Side-chain replacements in a nanobody designed against an AraC/XylS-type protein

The target was an HTH araC/xylS-type domain-containing protein from Verrucomicrobiales.

Target sequence: MAQDLPRFTITRKGQRFVCPDGQDLLELAEAEGFSVSGVAEHLKLTNRQLEYAVERASGLRPKELFRRHRMLLARRLVAEGFSLQVIAQRLNFKHYTHFASEVKSYFDLPPRQFQKSVRALCPET

Starting nanobody, numbered sequentially along the chain: QVQLVESGGGLAKPGGSLRLSCVATGTIYNIYAMGWYRQAPGKDRELVAEIIRGRPIRYADSVKGRFTISRDDAKNAVYLQMSDLKSEDTAVYYCNIIDSPSGRSIYRAKTYWGQGTRVTVSS

Predicted starting complex, target first:
């Protein structure tokens, strides 16, 4: 261990990840547009420091943890009635094609099939 | 039990104006977002205009310069002033409010939709 990093411990509480100051990591990630460097800067950490803290708490690198959260939010927004175009914009995808690619990659379904499958499980009342 | 009640839709001629209103009943804690969406037959619901806390007001390109969104926080209300209406504006219009515990994210928020109000623009 050539150089110790400052101690910054993220505590896992079920599905939540809590920073030392009490902030919810995933809520912060959303506020920072799912940017790893944005979250690190907000917490006054280097990207390396954030990577160590997040990996210890979650078993995932921050990019992968934030991607998982972003895509789970996408699924929820489909269930809540938002269109794929709006969801892409709301979740800070620069282009719809990037969002479409992420949907296919993460859920193994083309975006329209993904939308239909989610809505079939959550009928409107 | 929050309910959103839209009003103000109806029939308009091209070039005409309508004003949509949406009022929330029940308890709302911290509004993250308010907006208007529309859905034409056979198409997906699309954003018309939105107010997200801490961000500039956003309009769909197709309505920019013609529609104006506004809010009244005392009434938990959101409005859409529609001017220079076109046949392409024909749709069911839905208001949306997102009530977030932090007021800053959708992560743990509750999303509410109105029942929809029909706008028809025909010559």
């Amino acid at each position: 261990m050539a150089q110790d990093l400052p101690r910054f411990t993220i505590t896992r509480k079920g599905q939540r990840f809590v920073c030392p100051d009490g902030q919810d990591l995933l809520e912060l990630a959303e506020a920072e547009g799912f940017s790893v460097s944005g979250v690190a800067e907000h917490l006054k950490l280097t990207n390396r420091q954030l990577e160590y803290a997040v990996e210890r708490a979650s078993g995932l690198r921050p990019k992968e943890l934030f991607r998982r959260h972003r895509m789970l939010l996408a699924r929820r927004l489909v269930a809540e009635g938002f269109s794929l175009q709006v969801i892409a914009q709301r979740l800070n995808f620069k282009h719809y094609t990037h969002f479409a690619s992420e949907v296919k990659s993460y859920f193994d379904l083309p975006p329209r099939q993904f939308q239909k499958s989610v809505r079939a499980l959550c009928p409107e009342t | 039990q929050v309910q959103l009640v839209e009003s103000g839709g109806g029939l308009a001629k091209p070039g005409g104006s309508l004003r949509l209103s949406c009022v929330a009943t029940g308890t709302i804690y911290n509004i993250y977002a308010m907006g208007w969406y529309r859905q034409a037959p056979g198409k997906d619901r699309e954003l018309v205009a939105e107010i997200i806390r801490g961000r500039p007001i956003r309009y769909a390109d197709s309505v920019k310069g013609r529609f104006t969104i506004s809010r009244d926080d005392a009434k938990n209300a959101v409005y859409l002033q529609m001017s220079d209406l076109k046949s392409e504006d024909t749709a069911v219009y839905y208001c949306n409010i997102i009530d977030s515990p932090s007021g800053r994210s959708i992560y743990r928020a509750k999303t509410y939709w109105g029942q929809g109000t029909r706008v028809t623009v025909s010559s």

All structures and effects on binding described here were computed, and none was tested experimentally.

The first design changed Y to K at position 107, in the nanobody's CDR3, and was predicted to diminish binding greatly. The tyrosine had rested against target residues D24, L26, E27 and H69, while its backbone hydrogen-bonded to E30 and R76. With lysine, the nanobody could not be placed reliably. A positive charge might seem to suit those acidic neighbours, but it was apparently no substitute for the ring. The starting design remained the current lead.

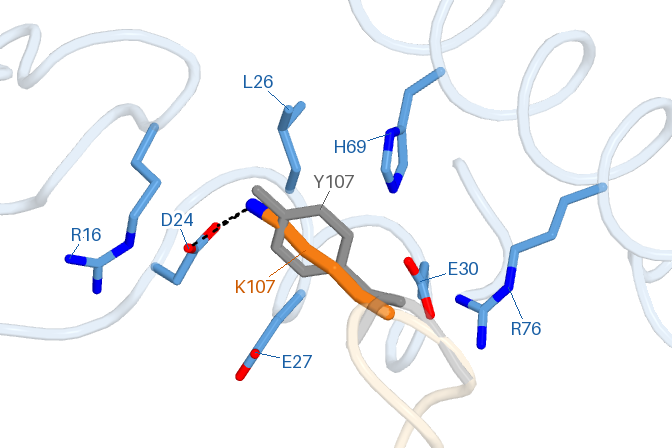
Y to K at position 107, with the old side chain in gray, the new one in orange and target residues, including D24, L26, E27 and H69, in blue. The close-ups each come from a single predicted structure, whose polar contacts are dashed; the discussion ignores those that don't recur across predictions.

Changing K to N at position 110, also in CDR3, was predicted to be neutral. The lysine had only grazed the target's R76, and the asparagine made no lasting contact, so there was probably little to gain or lose. The replacement was not kept.

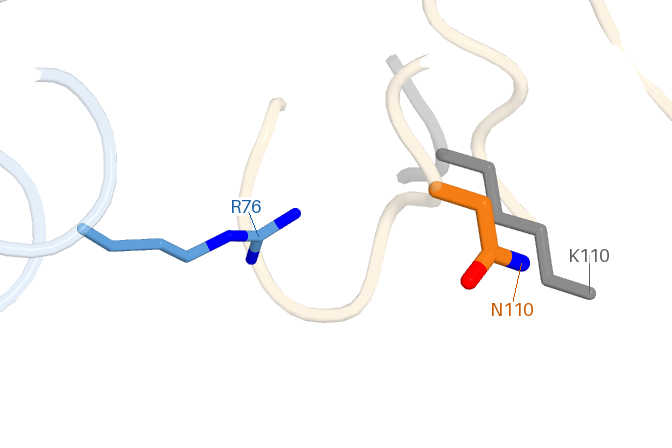
K to N at position 110, beside target R76.

Next came I to L at position 106 in CDR3, and the design was inferior by the score. The isoleucine had lain against the target's helical residues E30, L73 and L77, with backbone hydrogen bonds to E30 and R76. The leucine design gave no dependable binding geometry. Since the two side chains match in size and are similarly hydrophobic, the position of the branch probably mattered.

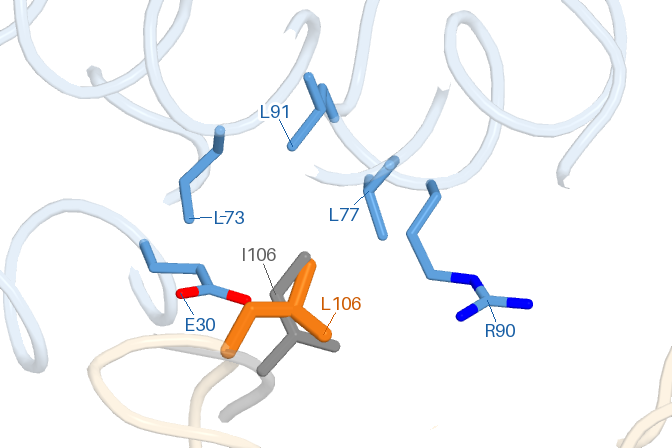
I to L at position 106, with target E30, L73, L77, R90 and L91.

With S to T at position 105 in CDR3, the modelled interface improved. Threonine preserved the serine's hydrogen bond to target E27 and its contact with E27 and E30, and it also reached A31. The added methyl group plausibly covered more of that helix at no cost to the hydroxyl. Elsewhere, nanobody I98 came against target F82, while nanobody A109 lost its backbone hydrogen bond to target R76. This design became the current lead.

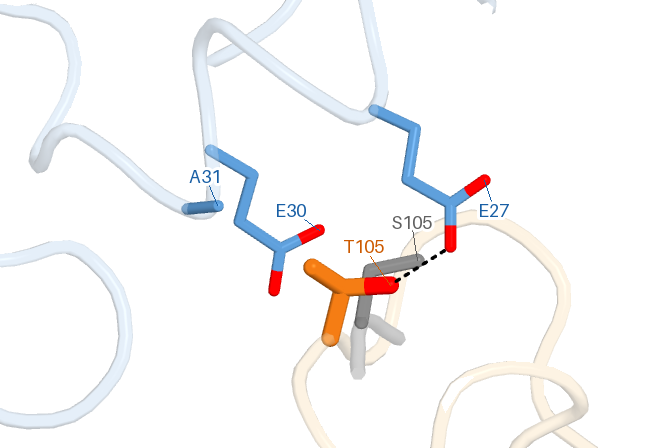
S to T at position 105, alongside target E27, E30 and A31.

On that background, I to K at position 106 was predicted to be strongly deleterious. No convincing complex emerged, so the lysine's contacts could not be read. In the isoleucine's place, it would have brought a charge up to the target's hydrophobic L73 and L77, with R76 and R90 nearby, which probably made it a poorer fit still than leucine.

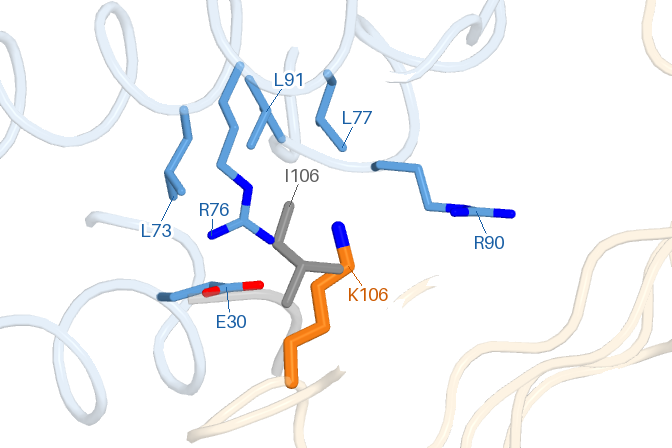
I to K at position 106, laid onto the earlier design's pose among target E30, L73, R76, L77 and R90.

Replacing Y with F at position 107 was predicted to be harmful. Phenylalanine still met target D24, L26, E27 and H69 and kept the backbone hydrogen bond to E30, but the one to R76 disappeared. The tyrosine hydroxyl had shown no hydrogen bond of its own in the current lead, though it may have helped seat the ring in these polar surroundings.

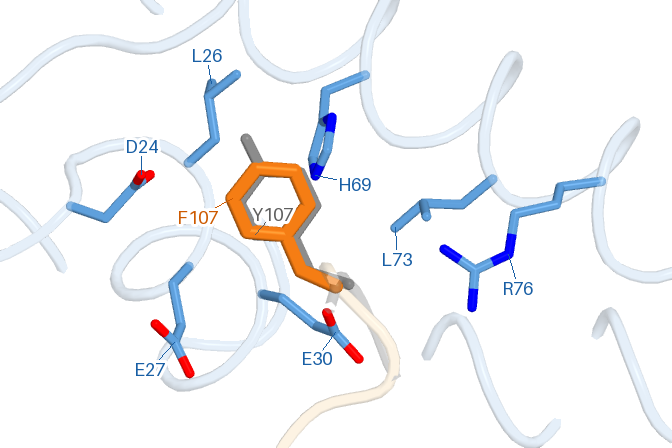
Y to F at position 107, with target D24, L26, E27, E30, H69 and R76.

A design with Y to R at position 107 was inferior to the current lead by the score. Arginine retained the tyrosine's packing partners and backbone hydrogen bonds and added a salt bridge to target D24. Nanobody A109 even recovered its backbone bond to target R76. These contacts did not explain the decline, although a flexible, charged chain may cost more to order and desolvate than a ring.

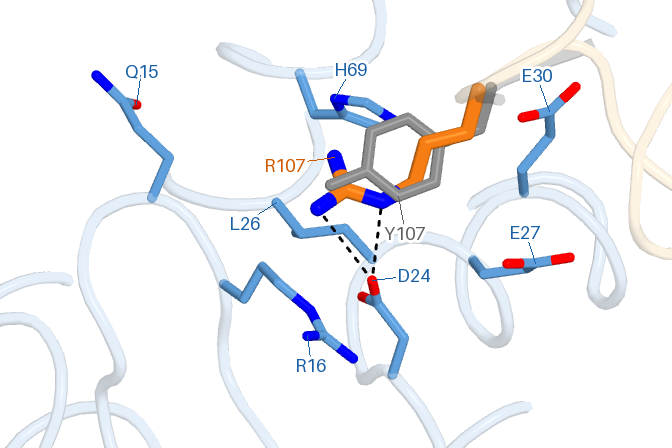
Y to R at position 107, near target R16, D24, L26, E27 and H69.

After Y to H at position 107, the modelled interface deteriorated. Histidine hydrogen-bonded to target D24 and H69 and stayed against L26, E27 and H69, but gave up the packing against D24 and the backbone bond to R76. New polar interactions apparently did not compensate for the smaller ring.

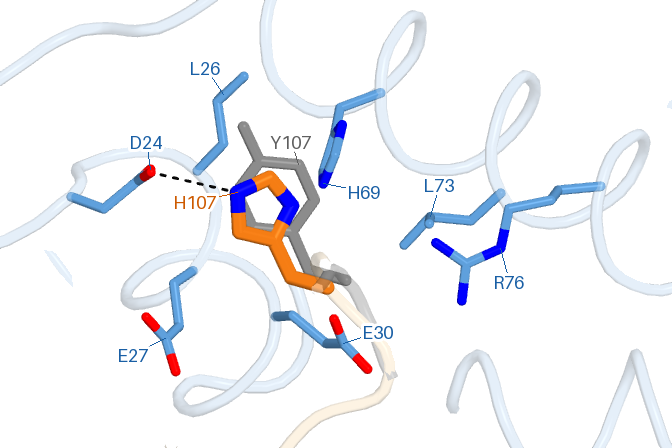
Y to H at position 107, among target D24, L26, E27, H69 and R76.

The replacement of Y with D at position 107 was predicted to diminish binding. Aspartate kept the backbone bond to target E30 and formed a salt bridge with R16, but it sat close to the similarly charged D24 and reproduced none of the ring's packing. Repulsion and lost surface probably both contributed, and the current lead kept its tyrosine.

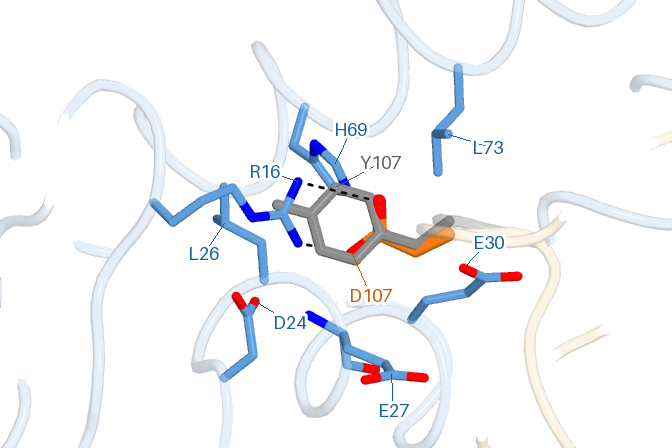
Y to D at position 107, with target R16, D24 and E30.

In CDR2, I to Q at position 52 was predicted to be beneficial. The isoleucine had leaned on target R90, whereas glutamine only brushed Q89 and R90. Nearby, nanobody R55 settled against target Q89 and hydrogen-bonded to its backbone, while framework Y37 lost its hydrogen bond to target R90. A polar side chain may have suited this polar stretch of helix, but the glutamine's own contacts did not account for the gain. Q52 was carried forward with T105.

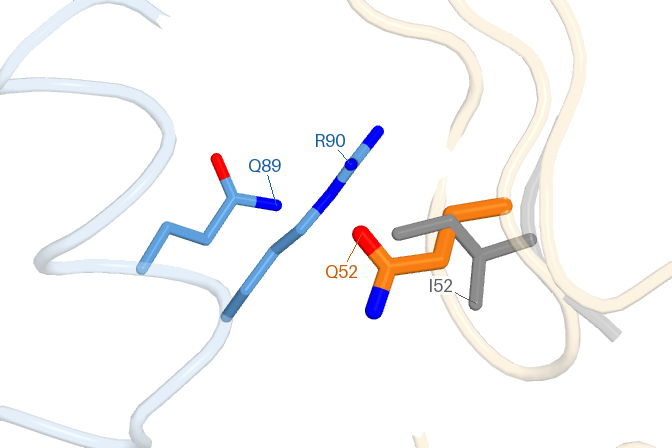
I to Q at position 52, beside target Q89 and R90.

Back in CDR3, T to Y at position 111 was predicted to boost binding. Threonine had hydrogen-bonded to target E80 and touched E80 and F82. Tyrosine surrendered that bond but spread across R76, L77, E80 and F82, and nanobody Y107 gained a hydrogen bond to target D24. The broader packing seemed to outweigh the losses elsewhere: nanobody R55 let go of target Q89, and the backbone of nanobody I106 no longer bonded to target R76. Y111 joined the current lead.

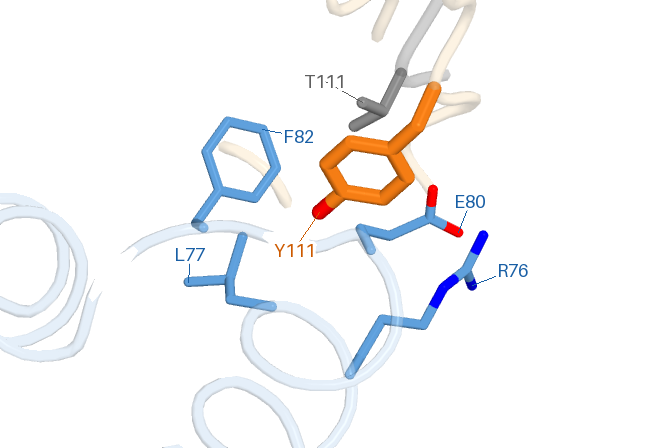
T to Y at position 111, with target R76, L77, E80 and F82.

Going from T to G at position 105 was predicted to be deleterious. Glycine lost the hydrogen bond to target E27 and the contact with A31, and scarcely reached E27 or E30. It may also have loosened the loop. Nanobody R104 picked up a hydrogen bond to target Q23, and nanobody Y107 gained contact with target L73 and a backbone bond to R76, but these evidently fell short. Threonine stayed.

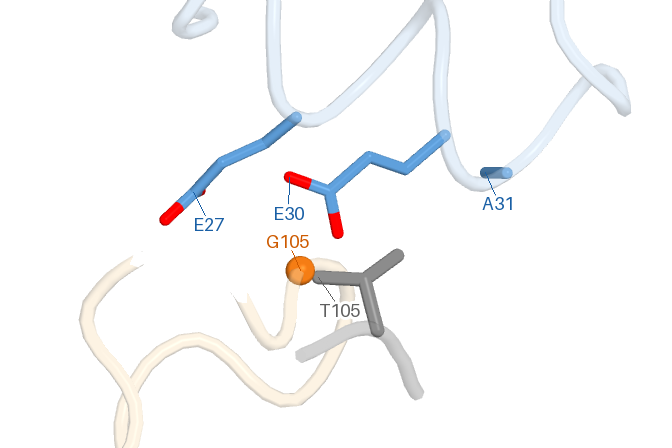
T to G at position 105, alongside target E27, E30 and A31.

With Y to G at position 107, the design was inferior by the score. Only the backbone hydrogen bond to target E30 survived at this position, and nanobody S102 lost its hydrogen bond to target E27. That suggested that the tyrosine both covered target surface and helped position the surrounding loop.

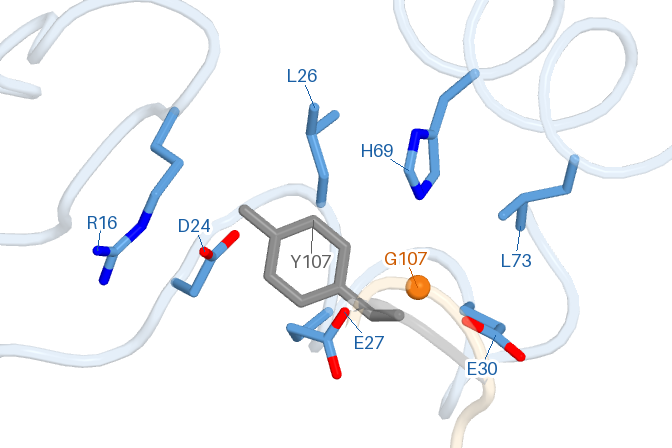
Y to G at position 107, near target D24, L26, E27, E30 and H69.

Exchanging R for Y at position 104 in CDR3 was predicted to be harmless, with no clear benefit. Neither side chain held a persistent contact with the target, which probably explained why so different a residue was tolerated. The current lead kept its arginine.

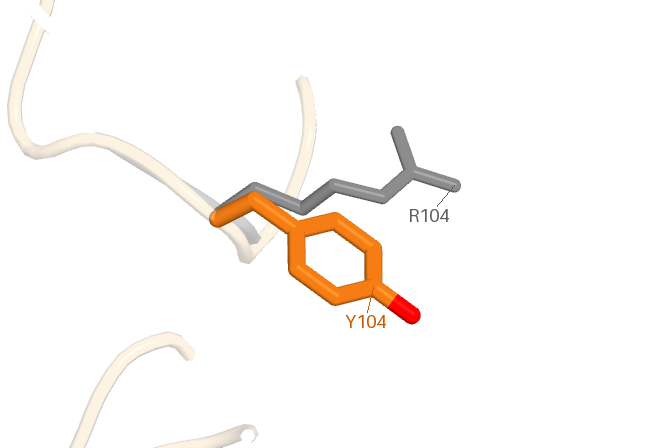
R to Y at position 104, with no target residue close enough to be drawn.

On changing Y to H at position 111, the modelled interface deteriorated sharply. Histidine stayed against target E80 and F82 but no longer reached R76 or L77, and the return of the hydrogen bond between nanobody Y37 and target R90 did not make up the difference. Like threonine, it covered only part of the patch, which pointed to the reach of the larger, less polar tyrosine ring as the useful property.

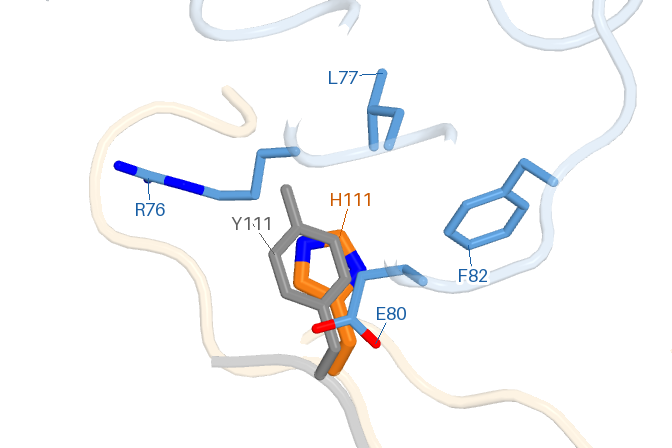
Y to H at position 111, with target R76, L77, E80 and F82.

The best design overall combined I to Q at position 52, S to T at position 105 and T to Y at position 111. It was far superior to the start by the score, and its interface was predicted with confidence.

Final nanobody: QVQLVESGGGLAKPGGSLRLSCVATGTIYNIYAMGWYRQAPGKDRELVAEIQRGRPIRYADSVKGRFTISRDDAKNAVYLQMSDLKSEDTAVYYCNIIDSPSGRTIYRAKYYWGQGTRVTVSS

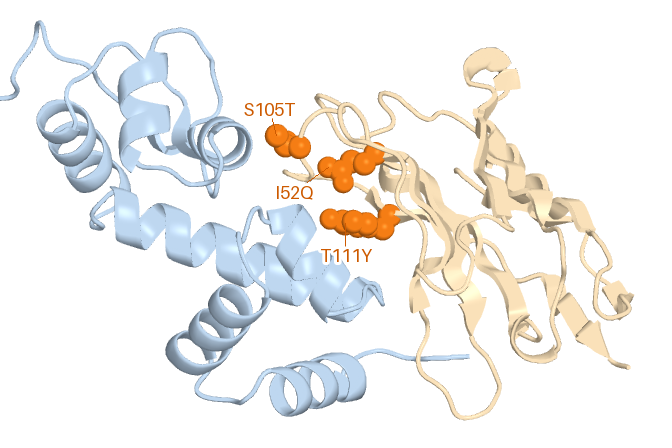
The whole final complex, with the target in pale blue, the nanobody in pale orange and the side chains of Q52, T105 and Y111 as orange spheres.

Taken together, the predictions favored a binder whose CDR3 fitted closely against the target's helices. At nanobody position 105 they favored threonine, which hydrogen-bonded to target E27 and reached A31. Position 106 called for the branched hydrophobic shape of isoleucine against target L73 and L77, and position 107 for tyrosine across target D24, L26, E27 and H69, with the backbone at both positions bonded to target E30. Position 111 did best with a large aromatic side chain spanning target R76, L77, E80 and F82. Glutamine was preferred to isoleucine at position 52, for less clear reasons, while positions 104 and 110 were indifferent to the replacements tried.

Around this core, nanobody Y37, N96, I98 and W113 gathered on target F82, and nanobody E50 and D44 formed salt bridges with target R90 and R119, respectively, although none of these positions was varied. The predictions argued against lysine or altered branching at 106, glycine at 105, a smaller side chain at 111, and every replacement tried at 107, even those that offered a new salt bridge or hydrogen bond.